# Mutating a minibinder against an SMI1/KNR4 family protein

The target is an SMI1/KNR4 family protein, or possibly one domain of it, and the binder is a 66-residue minibinder with three helices.

Target sequence: MGLQVIKKKMSEFNLDIRLDKNINSHQVLKKFEDENSFDISDDYKEFLNLYGECWIEEDNVFFPVLEDNPLADNGNLRLGYFYGLNNNDANIIKLKEDLSEQMPDWIIPIADGDGGDQICLGVKGEAAGKVYFWDHELTNGVKDTFLVANSFSDFIQSLFIEETADEDDEDDGILSIELDDDLLNS

Starting binder: GIKALFYRFEKIYRYYYRRNLTNRILGRYYRRFKREYYRGEASLAALQELYRIYLIYLERYLRRRR

The target's site is strongly acidic. It includes an aromatic patch (W55, Y81, Y83), a run of aspartates and glycines (D112 to D117), a loop bearing D135 and E137, and a carboxylate-rich tail.

All structures and binding effects here are computed, so however plausible, they remain unmeasured predictions. Each design mutates the baseline, the best binder so far, and its mutations are kept only if it outperforms that baseline. Mutations always refer to the binder.

## Design 1: R31Y/E36R

In helix 2, R31 forms a salt bridge with target D59 and lies against target R78, while E36 has no stable partner. Predicted affinity is lower with R31Y/E36R. The tyrosine meets target W55 and G80, the new arginine finds nothing, and the binder shifts. Binder R28 takes over D59, but K34 loses its salt bridge to target D114, which may contribute to the drop.

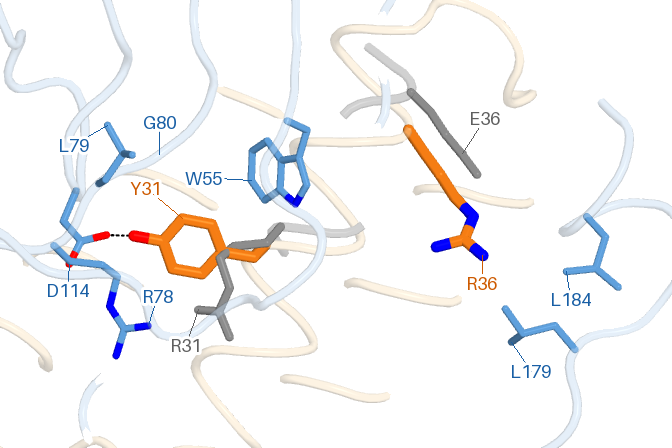
R31Y/E36R near target W55, R78 and G80, with old side chains in gray, new ones in orange and target residues in blue, as in all the close-ups. Each close-up shows one of several predicted models, with close polar atoms joined by dashes; the text follows the consensus of the predictions, so the two can differ.

## Design 2: R60H/R64K

In helix 3, R60 pairs with target E178 and R64 grazes target I174. The double mutation is predicted to be tolerated. H60 only brushes I174 and K64 has no lasting contact, suggesting that the salt bridge to E178 is dispensable.

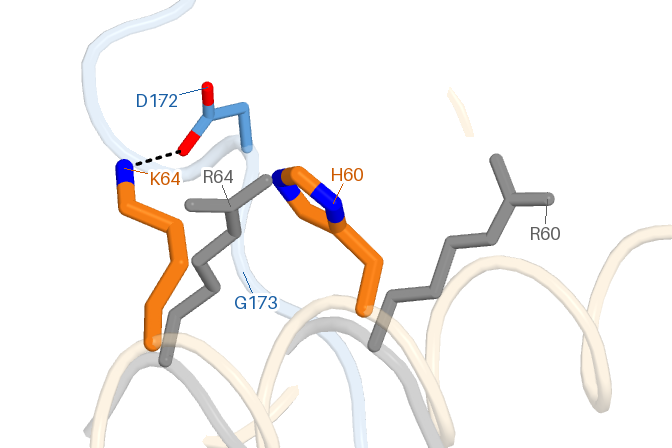
R60H/R64K near target D172 and G173, with the old binder laid onto the new pose.

## Design 3: Y30R/E41Q

Y30, in helix 2, rests against target D114 and hydrogen-bonds to the backbone of G115. Loop residue E41 pairs with target R18. Predicted affinity is about the same after both are replaced. Neither new residue holds a contact, but in the shifted pose binder Y13 and R14 hydrogen-bond to target D114 and G115, respectively, perhaps compensating.

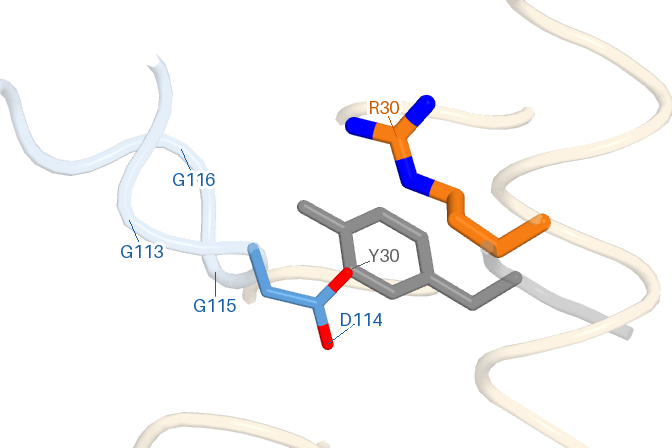
Y30R beside target G113 to G116.

## Design 4: E10F/Y38A

E10, in helix 1, lies against target G115 and hydrogen-bonds to the G116 backbone, despite the like charge of nearby D112. Y38, in helix 2, nestles among target Y81, Y83, D89, A90 and D112. E10F/Y38A is computed to be unfavorable. The binder moves, leaving F10 against target G116 and A38 against W55. Alanine cannot fill the space of an aromatic ring, a likely cost, although the lost hydrogen bond at position 10 may also matter.

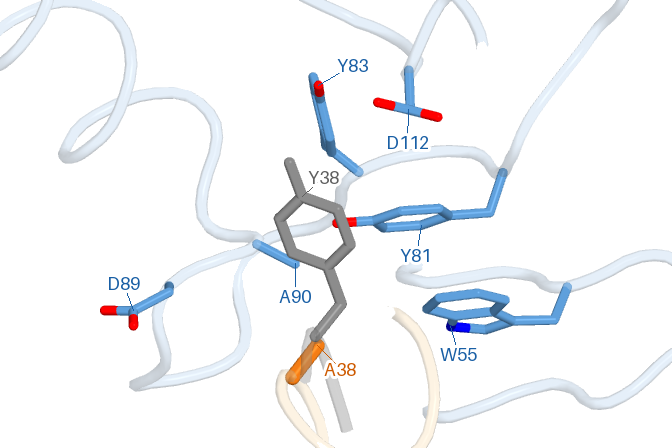
Y38A with target W55, Y81, Y83, D89, A90 and D112.

## Design 5: R24E/R31Q

R24, early in helix 2, contacts target E167 and D168, forming a salt bridge with the former, and R31 pairs with target D59. Replacing both leaves predicted affinity essentially unchanged. E24 only skims the target, while Q31 touches target W55 and R78 and hydrogen-bonds to D114. As the pose shifts, binder R28 and R32 pair with D59, so neighboring arginines seem able to cover for the lost charge.

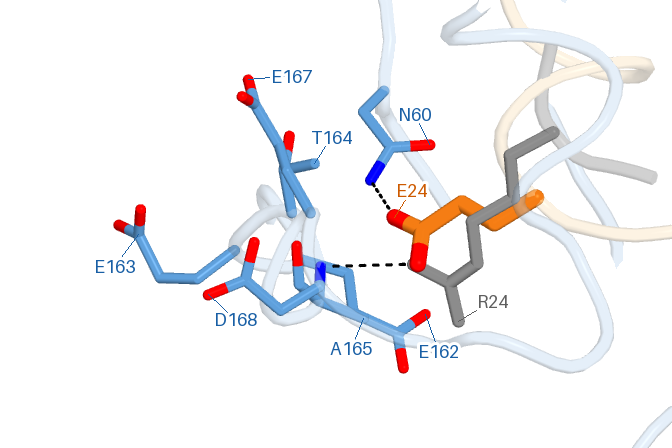
R24E near target N60, T164, E167 and D168.

## Design 6: I12F/R14K

In helix 1, I12 has no regular contact, whereas R14 touches target G115 and forms salt bridges with D117, D135 and E137. These mutations are predicted to be neutral. F12 stays unengaged, and K14 keeps the salt bridges through a shift in pose. Lysine's positive charge apparently serves this acidic cluster about as well as arginine's.

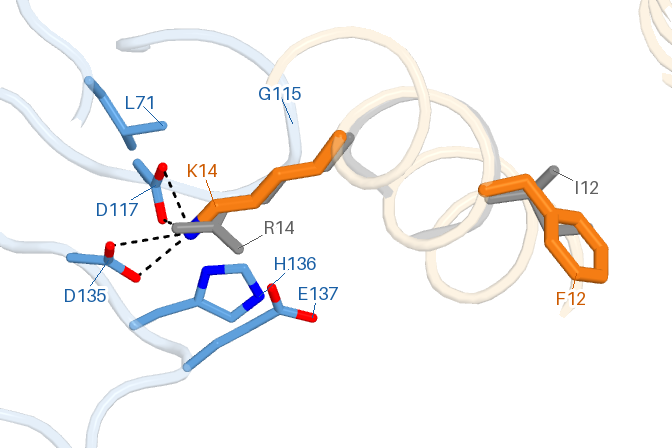
I12F/R14K with target D117, D135 and E137.

## Design 7: E10M/R24L

Here hydrophobic residues replace E10, which hydrogen-bonds to the target's G116 backbone, and R24, which pairs with target E167. The result is lower predicted affinity. M10 still touches G115 and L24 still touches E167, but both polar interactions vanish and the binder shifts. Since design 5 tolerated losing R24, position 10 is the likelier cause, though leucine could bring its own penalty among acidic residues.

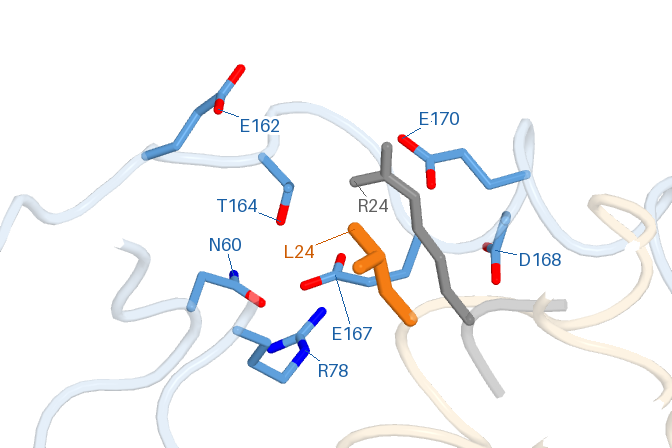
R24L near target T164, E167 and D168.

## Design 8: Y38S/Y57A

Y38 occupies the target surface around Y81 and Y83, and Y57, in helix 3, leans on target D172 and L175. Shrinking both is predicted to be damaging. In a shifted pose, S38 hydrogen-bonds to target E53 and touches W55, while A57 meets target I174. These small side chains probably cannot replace the broad contact of the rings, although the cost cannot be divided between them.

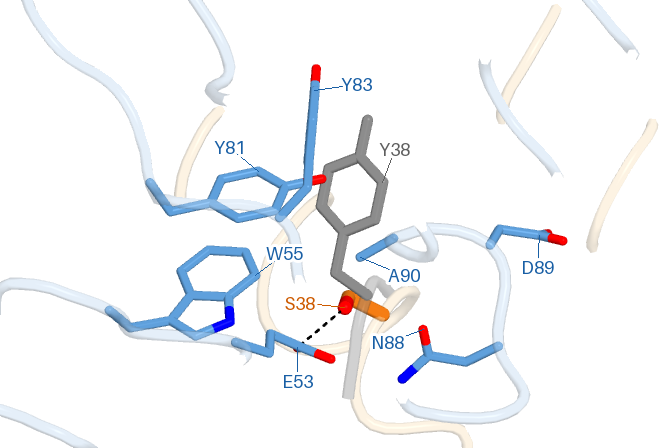
Y38S with target E53, W55, Y81 and Y83.

## Design 9: Y13N/R35L

Y13, in helix 1, grazes target D114. R35, in helix 2, lies along target W55 and pairs with E57. Predicted affinity holds steady with Y13N/R35L. N13 makes no persistent contact, and the repositioned binder sets L35 against target W55 and Y81. Leucine suits aromatic surfaces, which may offset the missing salt bridge.

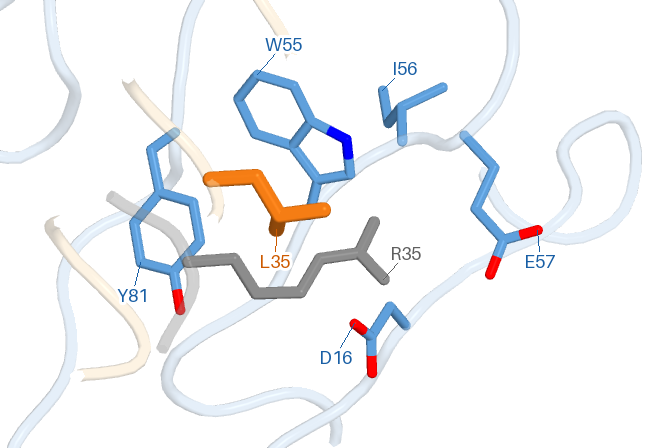
R35L with target W55, E57 and Y81.

## Design 10: R24H/E41R

R24 and E41 form salt bridges with target E167 and R18, respectively. Changing both is predicted to be tolerated. The pose shifts, H24 hydrogen-bonds to target D166, and R41 makes only glancing contact with the end of the target's tail. Together with designs 3 and 5, this suggests that neither salt bridge is essential.

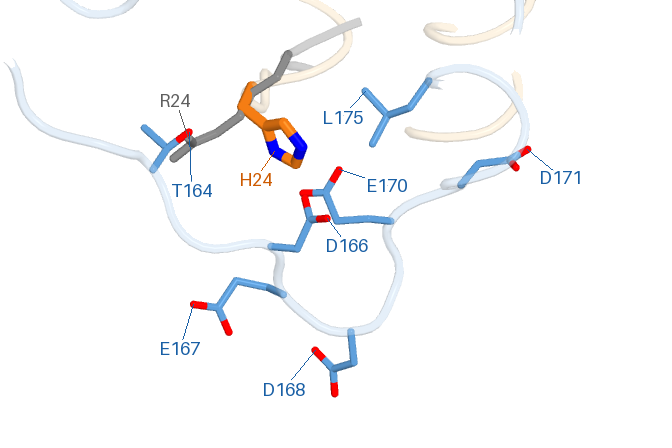
R24H near target D166, E167 and D168.

## Design 11: R14F/Y38E

R14 engages the target's D117, D135 and E137 cluster, and Y38 sits against target Y81 and Y83. R14F/Y38E is computed to be strongly unfavorable. No reliable binding arrangement emerges, so new contacts cannot be described. Plausibly, phenylalanine leaves the acidic cluster without its countercharge, while glutamate removes a ring and brings negative charge toward target D89 and D112.

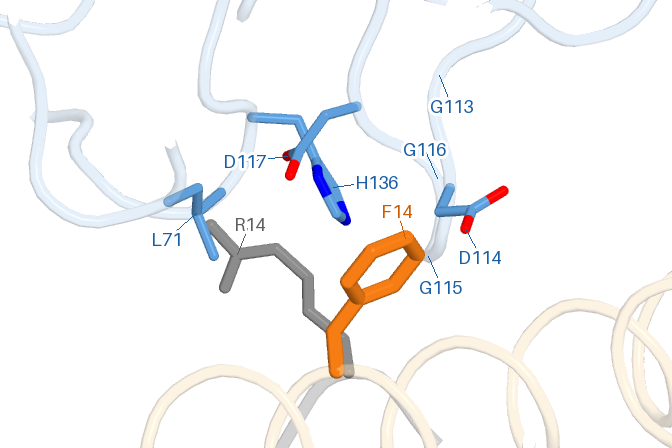
R14F near target G115 and D117, with the variant laid onto the earlier design's pose.

## Design 12: R14N/R64L

This design removes the charges of R14, at the acidic cluster, and R64, which brushes target I174. Predicted affinity changes little. N14 touches target G115 and hydrogen-bonds to E137, and L64 is unengaged. Binder R18, a helical turn away, gains salt bridges to target D117 and E137. A neutral polar residue therefore seems acceptable at position 14 when a neighbor supplies the charge.

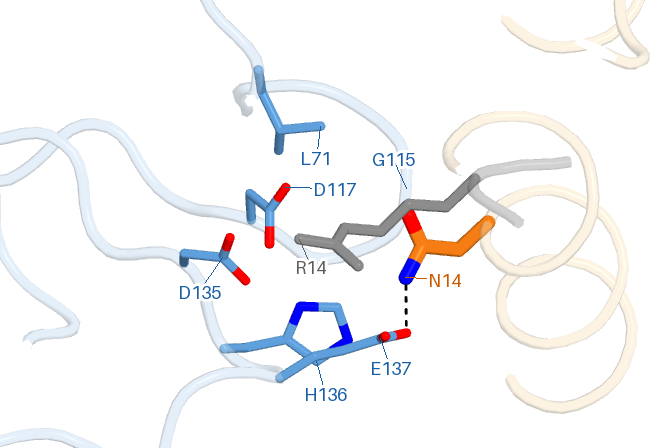
R14N with target G115, D117, D135 and E137.

## Design 13: R14K/S43T

R14, the partner of target D117, D135 and E137, again becomes lysine, this time alongside a mutation at S43, a loop residue with no stable contact. Predicted affinity is higher, and R14K/S43T becomes the baseline. K14 keeps the salt bridges and reaches target L71, while T43 stays unengaged. The shifted pose adds hydrogen bonds from binder Y38 to target Y83 and from the binder R39 backbone to target R18. Because R14K appeared in the neutral design 6, lysine alone cannot be credited.

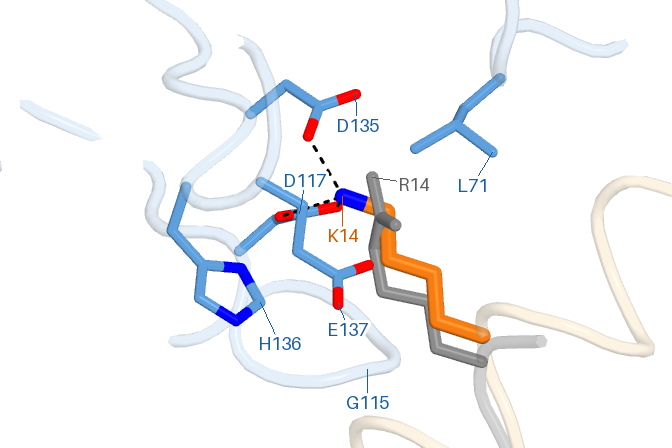
R14K with target L71, D117, D135 and E137.

## Design 14: L21I/G27R

Neither L21, in a loop, nor G27, in helix 2, holds a contact with the target. L21I/G27R is predicted to be advantageous and joins the baseline. I21 remains unengaged, but R27 forms a salt bridge with target D166, despite lying against the positive target R78. Binder R31 leaves R78 to touch target W55 and hydrogen-bond to the backbones of I56 and E58. These interactions may explain the gain, and arginine also generally stabilizes a helix better than glycine.

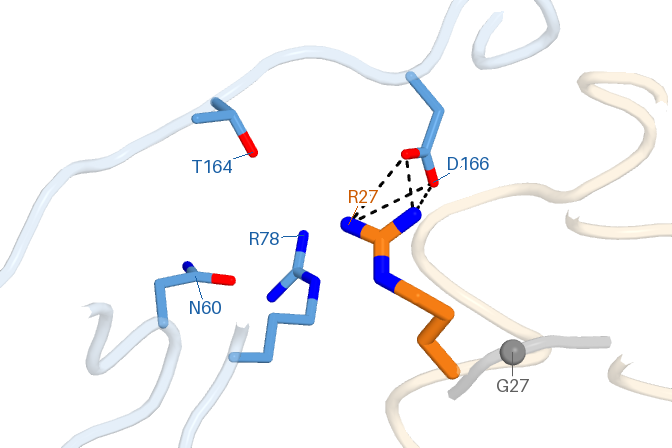
G27R with target N60, R78, T164 and D166.

## Design 15: E10R/E59K

E10 now touches target G115 and remains close to the like-charged D112, while binder E59, in helix 3, has no stable partner. Reversing both charges is computed to be unfavorable. R10 lies against target G115 and G116 without pairing with D112, and K59 finds no partner. The contacts do not explain the loss, but adding positive charge against an acidic target is evidently no guarantee of improvement.

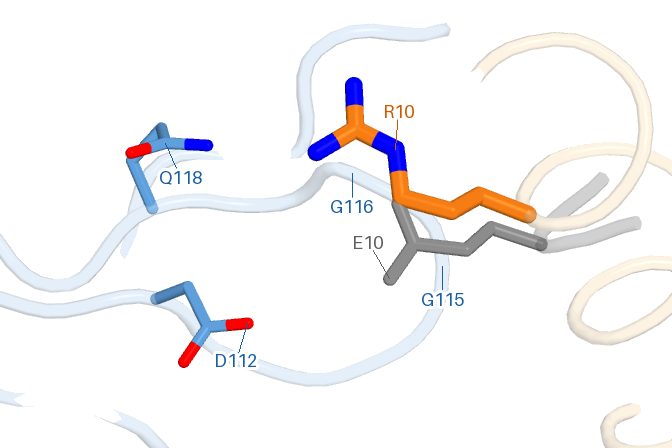
E10R with target D112, G115 and G116.

## Design 16: F6L/I53R

F6, in helix 1, has no lasting target contact. Neither does I53, in helix 3, although it touched target L179 and L184 in the starting pose. With F6L/I53R, predicted affinity is higher, and both mutations are carried forward. L6 remains unengaged and R53 merely grazes target E178, so direct contacts explain little. The benefit may come from the shifted pose, which brings binder E10, Y13 and K14 against target G116, D114 and G115, respectively, although binder K34 loses its salt bridge to D114.

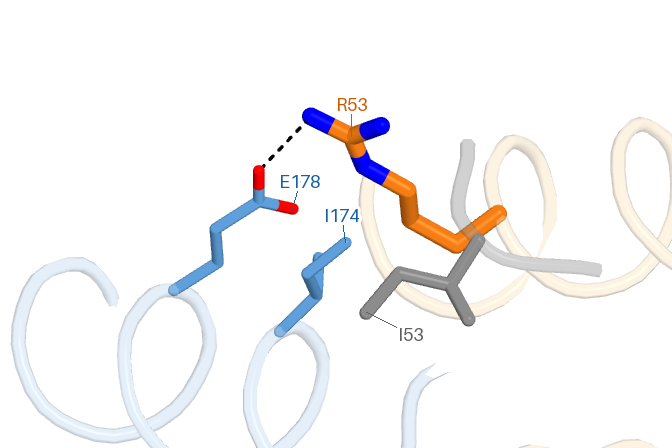
I53R near target I174 and E178.

## Design 17: K14E/Y17H

K14 pairs with target D117, D135 and E137 and touches L71 and G115. Y17, also in helix 1, skims target L71 and D114. Predicted affinity is much lower with K14E/Y17H. H17 rests against D114, and E14 loses the salt bridges and faces the like charge of E137. Binder K11 and R18 pair with E137 and D117, apparently without making up the loss. Since neutral asparagine was tolerated at position 14, repulsion is the likely problem, though Y17H may contribute.

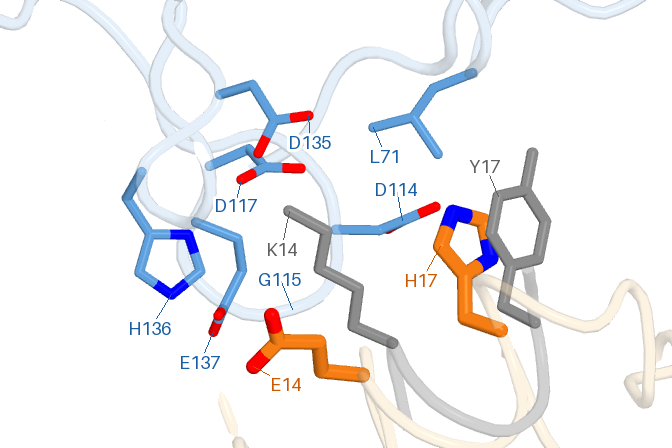
K14E/Y17H with target L71, D114, D117, D135 and E137.

## Design 18: K14F/Y38H

K14 bridges the acidic cluster, and Y38 hydrogen-bonds to target Y83 while touching Y81, D89, A90 and D112. K14F/Y38H is predicted to be severely damaging, and the binder cannot be placed with any certainty. Phenylalanine offers the carboxylates neither a charge nor a hydrogen bond, and histidine may be too small to stand in for tyrosine. Their separate effects are unknown.

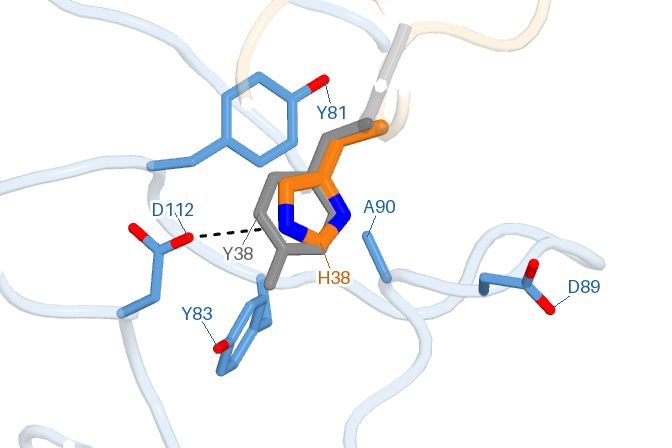
Y38H with target Y81, Y83, D89, A90 and D112.

## The resulting binder

The best binder is design 16, which carries F6L/R14K/L21I/G27R/S43T/I53R. Its predicted affinity is much higher than that of the starting design, and its interface is modelled with confidence.

Final binder: GIKALLYRFEKIYKYYYRRNITNRILRRYYRRFKREYYRGEATLAALQELYRRYLIYLERYLRRRR

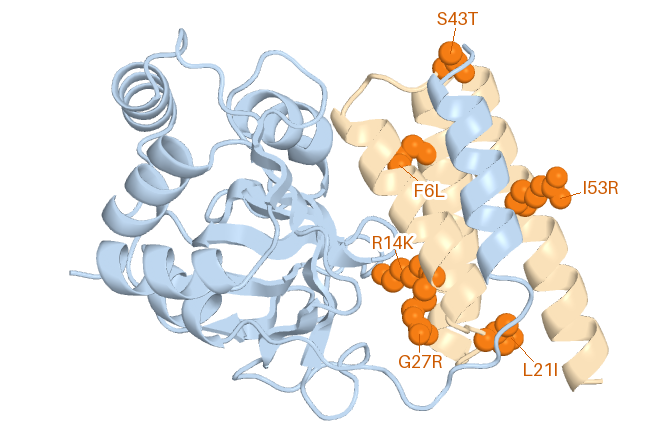
The final complex, with the target in pale blue, the binder in pale orange and side chains that differ from the start as orange spheres.

## What this target wants

The predictions favor a binder anchored at positions 14 and 38. At 14, lysine or arginine complements target D117, D135 and E137, and asparagine is tolerated with binder R18 nearby. At 38, tyrosine fits the surface around target Y81 and Y83. Glutamate at 10 also appears worth keeping beside target G115 and G116, since every design that replaced it fared worse.

Along helix 2, the predictions favor long, basic side chains: binder R27 reaches target D166 and E167, R31 and R35 combine contact with target W55 and nearby salt bridges, and K34 pairs with target D112. Some of these charges seem replaceable, as do the starting residues at 24, 30, 41, 60 and 64.

The predictions argue against acidic or bulky hydrophobic residues at 14, smaller or acidic ones at 38, and positive charge added without a partner in reach. Because every mutation was tested in a pair, these preferences for individual positions remain inferences.